Side-chain changes in a minibinder against a Hymenobacter STAS/SEC14 domain-containing protein

The target, a STAS/SEC14 domain-containing protein from Hymenobacter: MLLTLCNIRAQFAPELGLLRFQWSAAPTGRPRFQRSMSSVAQLVEQGDVAAVILDLHGLPSLGLDEQLWLAANWLSRVSVRAIEQVALVIPTDNMYNQMVVESLIRAGRHFIHYEIQFFSNAAGALDWLVGEQNPAAQLALEQEWQPCPAALPQLHD

The starting design, a 76-residue minibinder: MTFEEALEFAELLLENYYLEKGLPLSEEDKDEFLSMYAEAASPYRDKLISPDEAIKIFIVVFKKFIAEMKRQGKIN

Predicted structure:
Amino acid sequence: MLLTLCNIRAQFAPELGLLRFQWSAAPTGRPRFQRSMSSVAQLVEQGDVAAVILDLHGLPSLGLDEQLWLAANWLSRVSVRAIEQVALVIPTDNMYNQMVVESLIRAGRHFIHYEIQFFSNAAGALDWLVGEQNPAAQLALEQEWQPCPAALPQLHD
Amino acid sequence: MTFEEALEFAELLLENYYLEKGLPLSEEDKDEFLSMYAEAASPYRDKLISPDEAIKIFIVVFKKFIAEMKRQGKIN
Repeated sequence: MLLTLCNIRAQFAPELGLLRFQWSAAPTGRPRFQRSMSSVAQLVEQGDVAAVILDLHGLPSLGLDEQLWLAANWLSRVSVRAIEQVALVIPTDNMYNQMVVESLIRAGRHFIHYEIQFFSNAAGALDWLVGEQNPAAQLALEQEWQPCPAALPQLHD
Repeated sequence: MTFEEALEFAELLLENYYLEKGLPLSEEDKDEFLSMYAEAASPYRDKLISPDEAIKIFIVVFKKFIAEMKRQGKIN
């Protein structure tokens, strides 16, 4: 199912233990970083998430205040025992946020018990977490995420 | 985190700040910052540091370092 968590678009499939989330542009007003990330943490803490896709596309540059807050408050909170795999989707044109994410992984080393893999796009992350075992489920998840899933012209690859 | 992990974290936070601001960070200035951090974090040299404590030390050292860089005219 699709969820809006303040400034975050999330896809939650509890039957697969899957959570995908990505920052979405705020349509109005000030971005609410801490509120948005706290809503993700609340969902993860409910215990039905075993696999996470964190898509960094659209994420604004994480300043020092955001980095410190994530390290102190968020990272330990979302590192629940139920999580087994995390896919990080890294935009090729955002080296700064990639460096921030790497520094947060180092800060959270003692909390991180799960496997982390890096991807350039969400399709690769879905292949890793879902597609090997359930190609039909992966297709359904990709179609749900699209705003208009009438045709699939990009399937040339 | 270990003492060495806290030093790496502090280094990365400083580098990220300079990159975000579009400022050049010399190796000499980075080494000065890390020396200041290591001195402030020295009570934890042989034990684990919580993220909260590592950040508390970072904020104190970072404020002093930035003030000194402003005094030297290296940053605004």

The site lay mainly on two helical stretches of the target. One presented Leu64, Gln67, Leu68, Ala71, Ala72 and Asn73, with Gly63 in the preceding loop. The other presented Tyr96, Met99, Val100, Ser103, Leu104, Arg106, Ala107, Arg109, His110 and Phe111. Every structure and every effect on binding described here came from computation, not experiment.

All mutations were in the binder, and each design was compared with its parent, the best design up to that point. The starting design could not be placed on the target with confidence.

The first design changed Glu5 to Trp in the binder's first helix, where the glutamate had no reliable contacts. Given this mutation, the model expected diminished binding. The pose remained uncertain, so no contact explained why a large aromatic ring fared worse than an acid.

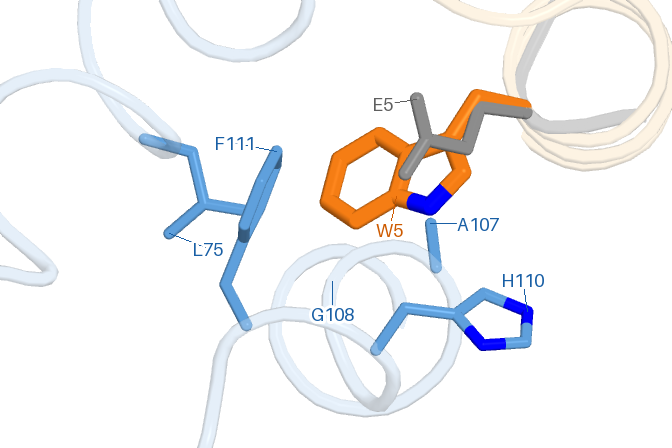
Glu5 to Trp near target Ala107, His110 and Phe111, with the old binder laid onto the new pose, the old side chain gray, the new one orange and target residues blue. Here and below, any dashes link polar atoms that lie close in one sampled model; the discussion ignores those that don't recur across predictions.

The next design combined Glu5 to Asp, Glu8 to Gln and Glu20 to Asp, all in the first helix and all without known partners. Versus the parent, this variant was predicted to be about an equally good binder. Shortening two acids and neutralizing a third left the placement unresolved, and the mutations were not kept.

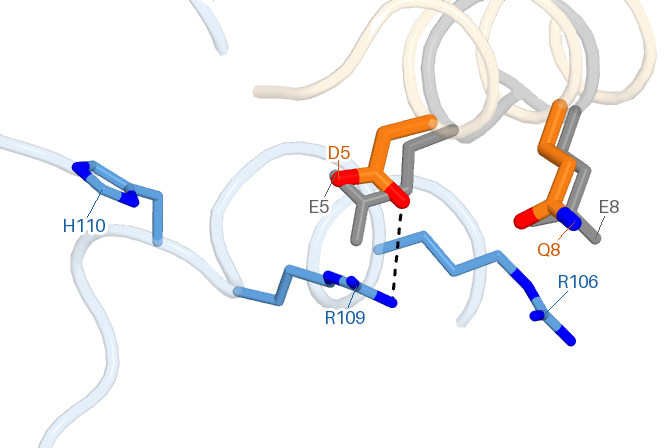
Glu5 to Asp and Glu8 to Gln, with target Arg106, Arg109 and His110.

Asn16 to Tyr replaced a small amide in the first helix, its contacts likewise unknown, with a bulky phenol. Our model estimated that the mutation diminished binding. There was again no trustworthy pose from which to draw a reason, and Asn16 stayed.

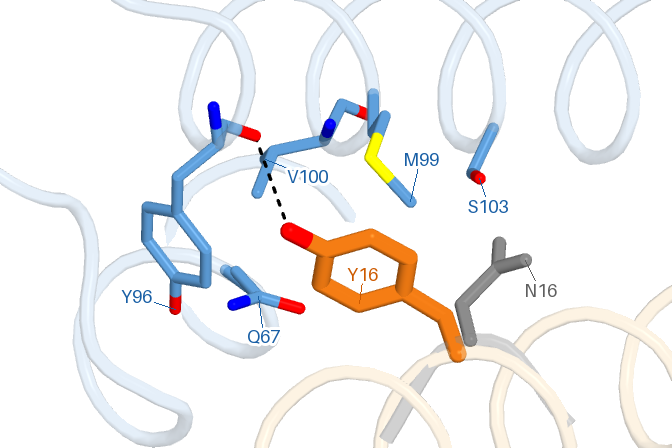
Asn16 to Tyr near target Gln67, Tyr96, Val100 and Ser103, with the old binder laid onto the new pose.

Asp52 to Lys reversed a charge in the binder's third helix, where the aspartate had no assignable partner. In silico, affinity improved greatly over the parent. The binder now took a definite position, with Lys52 resting against target Ala72. Lysine's long hydrocarbon stem may have suited that methyl group better than a short carboxylate did, and reducing the binder's negative charge may also have helped. This design became the parent.

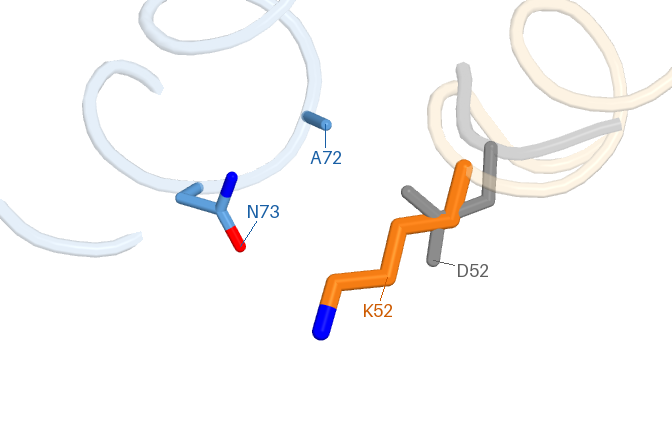
Asp52 to Lys, with target Ala72 and Asn73.

Glu5 to Gln removed the charge from a residue that now lay against target Arg109 and His110, forming a salt bridge to the first and a hydrogen bond to the second. The prediction on the target was a probable impairment. Gln5 held no lasting contact. Because the two side chains are nearly the same size, the charge was likely what had held Glu5 at this basic patch.

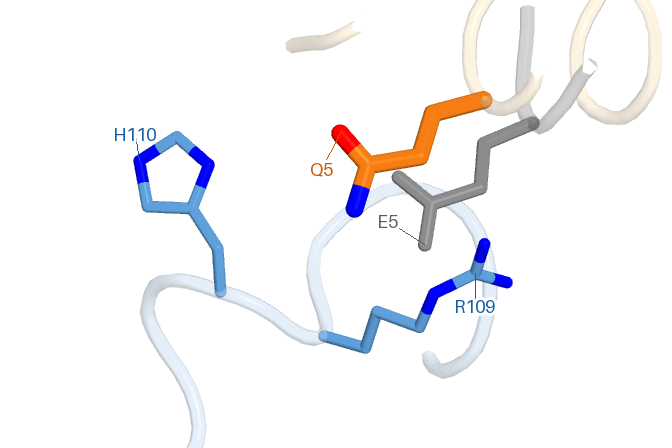
Glu5 to Gln, with target Arg109 and His110.

Ile55 to Val, Ile59 to Ala and Phe62 to Leu together trimmed the third helix. In the parent, Ile55 touched target Leu68, Ala71 and Ala72, Ile59 touched Leu68, and Phe62 touched Leu64. Swapped into the parent, the set impaired predicted binding. Val55 retained target Leu68 and Ala72, but Ala59 fell out of contact and Leu62 only grazed Leu64. In the first helix, Glu5 also lost target Arg109 and Leu13 lost target Leu64. The combined loss of bulk probably loosened the whole interface, though no single mutation could be blamed.

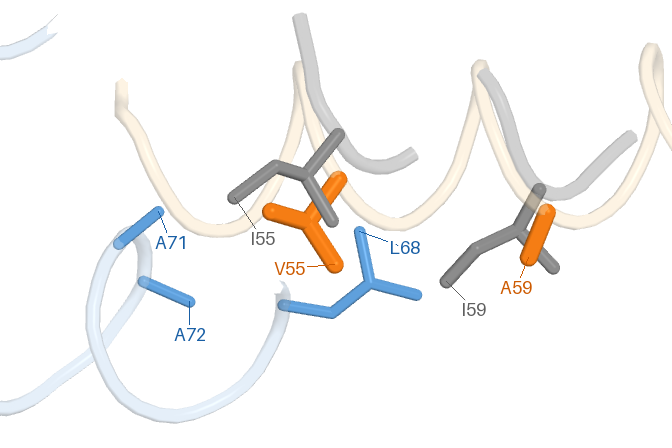
Ile55 to Val and Ile59 to Ala, with target Leu68, Ala71 and Ala72.

Another design joined Leu12 to Thr and Leu13 to Phe, in the first helix, with Phe62 to Gln. Leu12 had rested on target Ser103 and Arg106, Leu13 on target Leu64, Gln67 and Leu68, and Phe62 on target Leu64. Given these mutations, the model expected greatly diminished binding, and it could no longer place the binder reliably. Putting polar groups at two packing positions was a plausible cause, but the three effects could not be separated.

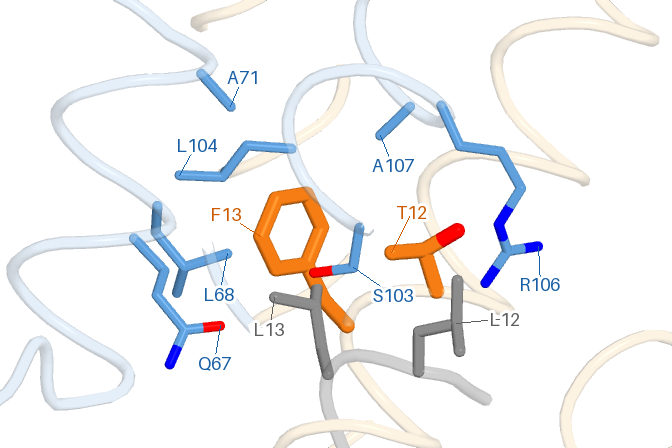
Leu13 to Phe and Leu12 to Thr, with target residues including Gln67, Leu68, Ser103 and Arg106.

Glu8 to Ala removed a first-helix carboxylate that formed salt bridges with target Arg106 and Arg109. Versus the parent, the variant was predicted to be the weaker binder. Ala8 only brushed Arg106. A methyl group offers neither the reach nor the charge to pair with arginine, which probably accounted for the decline.

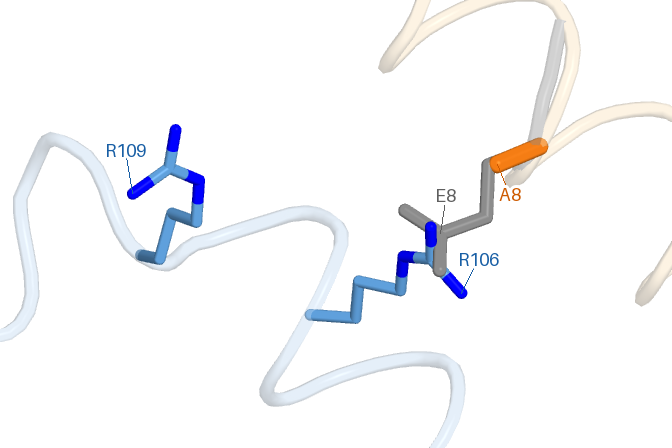
Glu8 to Ala, with target Arg106 and Arg109.

Met1 to Ile, Lys52 to Met and Phe62 to Leu came next. Met1, in the binder's N-terminal loop, had made glancing contact with target Ala107 and His110, while Lys52 lay on target Ala72 and Phe62 on target Leu64. Our model estimated that the combination sharply diminished binding. No dependable pose remained. Loss of the lysine's charge or of the aromatic ring could have mattered, but neither was isolated here.

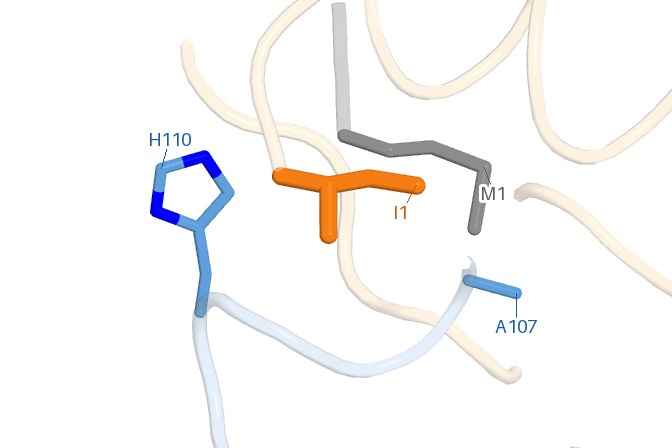
Met1 to Ile, with target Ala107 and His110.

Phe62 to Ile, made alone, exchanged the ring that lay against target Leu64 for a smaller, branched side chain. In silico, affinity declined steeply relative to the parent, and the binder's placement became uncertain. Hydrophobicity alone was apparently not enough at this position. The length and flat face of phenylalanine may have been needed to cover the target leucine.

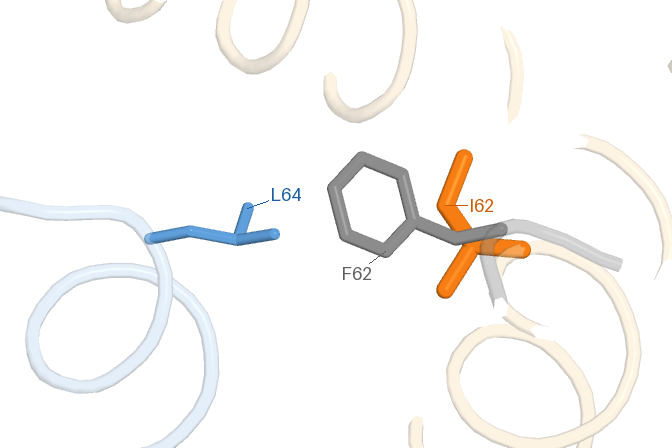
Phe62 to Ile, with target Leu64.

Phe58 to Trp enlarged a third-helix ring that contacted target Leu64 and Leu68. The computed verdict on this mutation was a probable impairment. Trp58 still touched both leucines, but binder Leu13 lost target Leu64 and Gln67, and Glu8 lost its salt bridge to target Arg106. The larger indole may have kept its own place at the cost of nudging the first helix away.

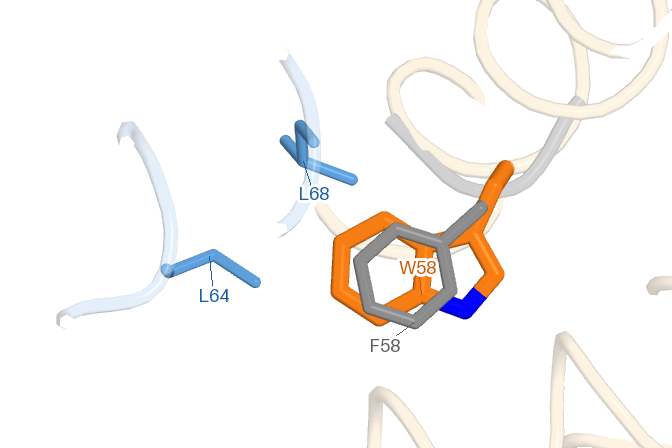
Phe58 to Trp, with target Leu64 and Leu68.

Ile55 to Val was then made alone, taking one carbon from the side chain that met target Leu68, Ala71 and Ala72. Swapped into the parent, the change greatly boosted predicted binding. Val55 sat on Leu68 and Ala72, without the Ala71 contact. A shorter branched residue may have let the helices settle together more comfortably, although the contacts did not explain so large a gain. The earlier decline with Val55 therefore probably arose from the accompanying mutations at positions 59 and 62. The new parent carried Lys52 and Val55.

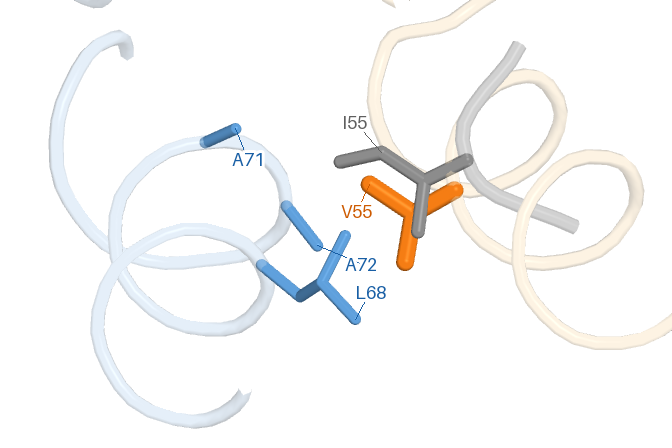
Ile55 to Val, with target Leu68, Ala71 and Ala72.

Asn16 to Asp put an acid in place of an amide that hydrogen-bonded to target Gln67 and Ser103 and lay against Val100. Given this mutation, the model expected much weaker binding. Asp16 lost those partners and touched only target Tyr96. Aspartate has nearly the shape of asparagine but lacks its hydrogen-bond donor, and its charge is costly to bury, so the amide itself probably mattered.

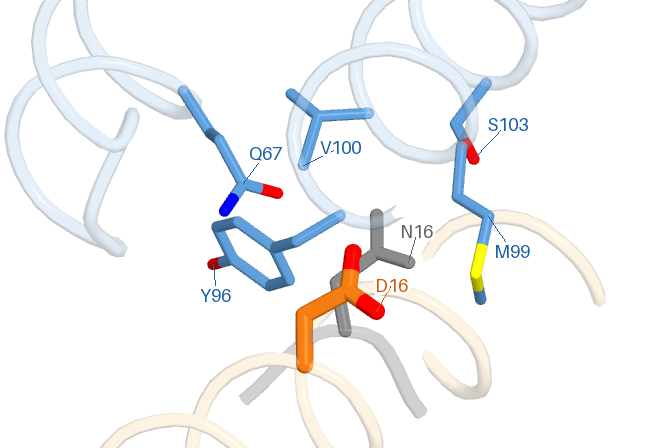
Asn16 to Asp, with target Gln67, Tyr96, Met99, Val100 and Ser103.

Leu13 to Tyr introduced a phenol where leucine had nestled against target Leu64, Gln67 and Leu68. Versus the parent, the variant was predicted to be by far the weaker binder. Tyr13 kept those neighbors and also reached target Ser103, while binder Glu8 lost its salt bridge to target Arg106. The extra reach may have brought crowding or a poorly satisfied buried hydroxyl.

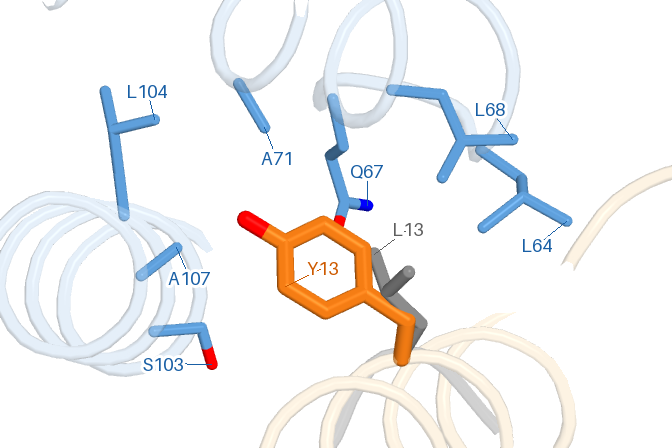
Leu13 to Tyr, with target residues including Leu64, Gln67, Leu68 and Ser103.

Phe9 to Leu, Leu12 to Val and Phe58 to Ala reduced side chains on the first and third helices. Phe9 had touched target Ala71 and Ala107, Leu12 target Ser103 and Arg106, and Phe58 target Leu64 and Leu68. Our model estimated that the set boosted binding. Leu9 retained Ala71, Val12 met Ser103 and Ala107, and Ala58 only skimmed Leu68. Binder Asn16 gained packing against target Gln67, although Glu8 lost its salt bridge to target Arg106. Smaller nonpolar residues may have allowed a closer fit, but the credit belonged to the group. All three joined Lys52 and Val55 in the parent.

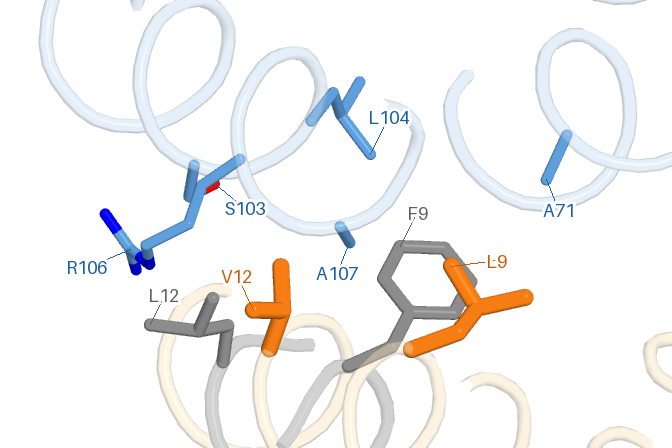
Leu12 to Val and Phe9 to Leu, with target Ala71, Ser103, Leu104, Arg106 and Ala107.

Leu25 to Val shortened a binder loop residue that had no persistent contact with the target. In silico, affinity was on par with the parent. Val25 also stayed clear of the target, which likely explained the indifference, and the leucine was retained.

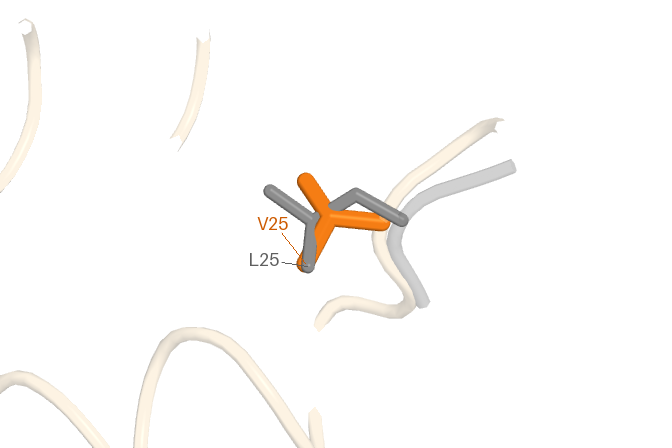
Leu25 to Val, with no target residue close enough to be drawn.

Leu13 to Ala cut back a side chain that, in the current parent, contacted target Leu64 and Gln67. The prediction on the target was a probable large impairment. The binder no longer had a well-defined pose. Alanine presumably left a gap where leucine had supplied nonpolar packing.

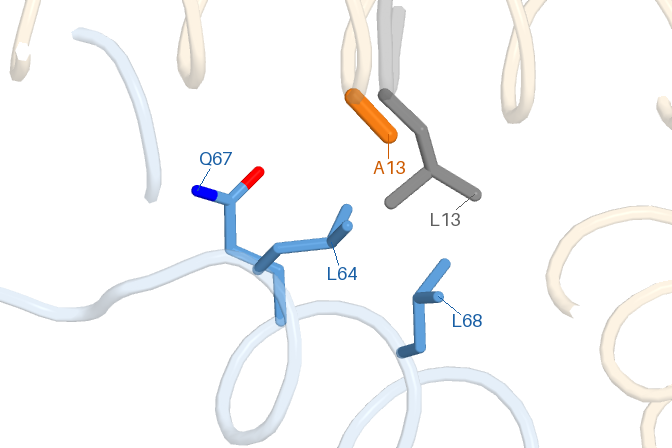
Leu13 to Ala, with target Leu64, Gln67 and Leu68.

Leu13 to His offered the same target residues, Leu64 and Gln67, a polar ring instead. Swapped into the parent, this change severely impaired modelled binding, and the pose was again unreliable. Histidine has considerable bulk, so the likelier difficulty was burying its ring nitrogens in largely nonpolar surroundings.

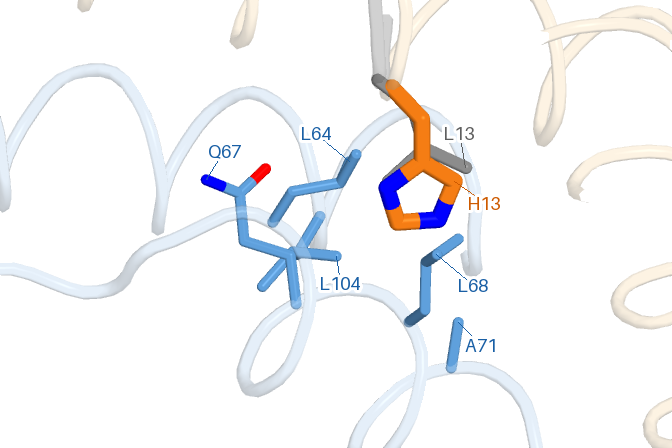
Leu13 to His, with target Leu64, Gln67, Leu68, Ala71 and Leu104.

Leu13 to Phe put a nonpolar ring at that contact with target Leu64 and Gln67. Given this mutation, the model expected essentially unaltered binding. Phe13 kept both partners and added target Leu68 and Ala71, while binder Leu9 gained target Ala107. The added contacts brought no clear advantage, and Leu13 stayed. Tolerance of phenylalanine suggested that tyrosine's trouble had been its hydroxyl, though tyrosine was tested in an earlier parent with bulkier residues at positions 9, 12 and 58.

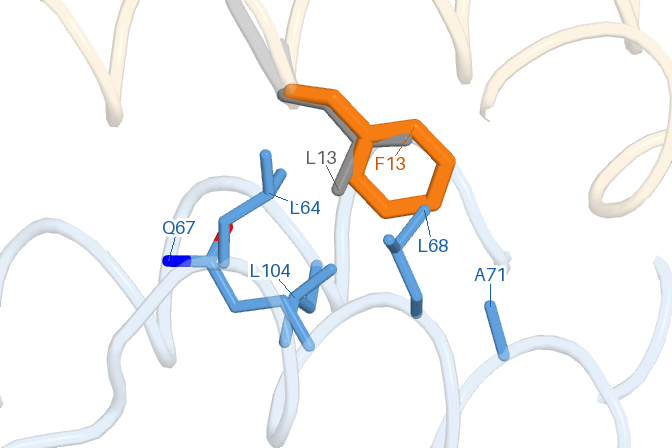
Leu13 to Phe, with target Leu64, Gln67, Leu68, Ala71 and Leu104.

The best design overall carried Phe9 to Leu, Leu12 to Val, Asp52 to Lys, Ile55 to Val and Phe58 to Ala. It had a confidently modelled interface and was predicted to bind far better than the start.

Its sequence: MTFEEALELAEVLLENYYLEKGLPLSEEDKDEFLSMYAEAASPYRDKLISPKEAVKIAIVVFKKFIAEMKRQGKIN

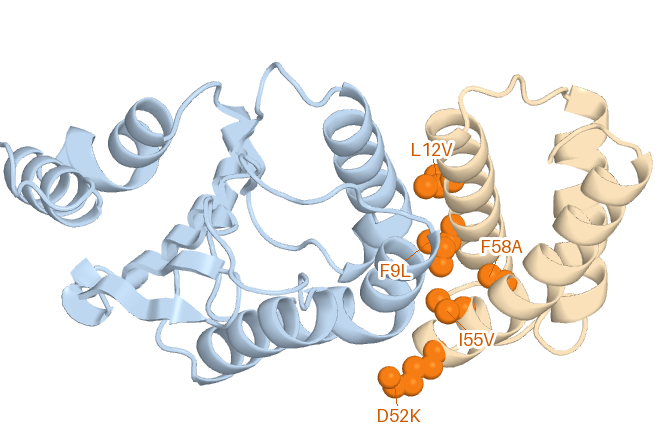
The whole final complex, with the target pale blue, the binder pale orange and the side chains that differ from the start as orange spheres.

Taken together, the predictions favored a compact nonpolar face on the binder's first and third helices, supported by specific polar contacts. On the first helix, they favored leucine or phenylalanine at position 13 against target Leu64 and Gln67, and asparagine at 16 to hydrogen-bond with target Gln67 and Ser103. Acids at 5 and 8 suited the basic edge of the site, where in the best design Glu5 lay on target His110 and Glu8 paired with target Arg109. Leu9 and Val12 covered target Ala71, Ser103 and Ala107, and were favored as a set with Ala58. Binder Tyr17 met target Leu64, Leu19 and Glu20 met target Tyr96, and Pro51 met target Ala72 and Phe111, but none of these was varied alone.

On the third helix, the predictions favored lysine over aspartate at 52, where it finally lay on target Ala72 and hydrogen-bonded to Asn73. They preferred valine to isoleucine at 55, facing target Leu68, Ala71 and Ala72, and phenylalanine at 62 against target Leu64. Ile59 covered target Leu68 and was shortened only within a losing combination. The changes they disfavored were a tiny or polar residue at 13, an acid or a bulky ring at 16, loss of the charge at 5 or 8 once the binder was seated, tryptophan at 58, and a smaller side chain at 62.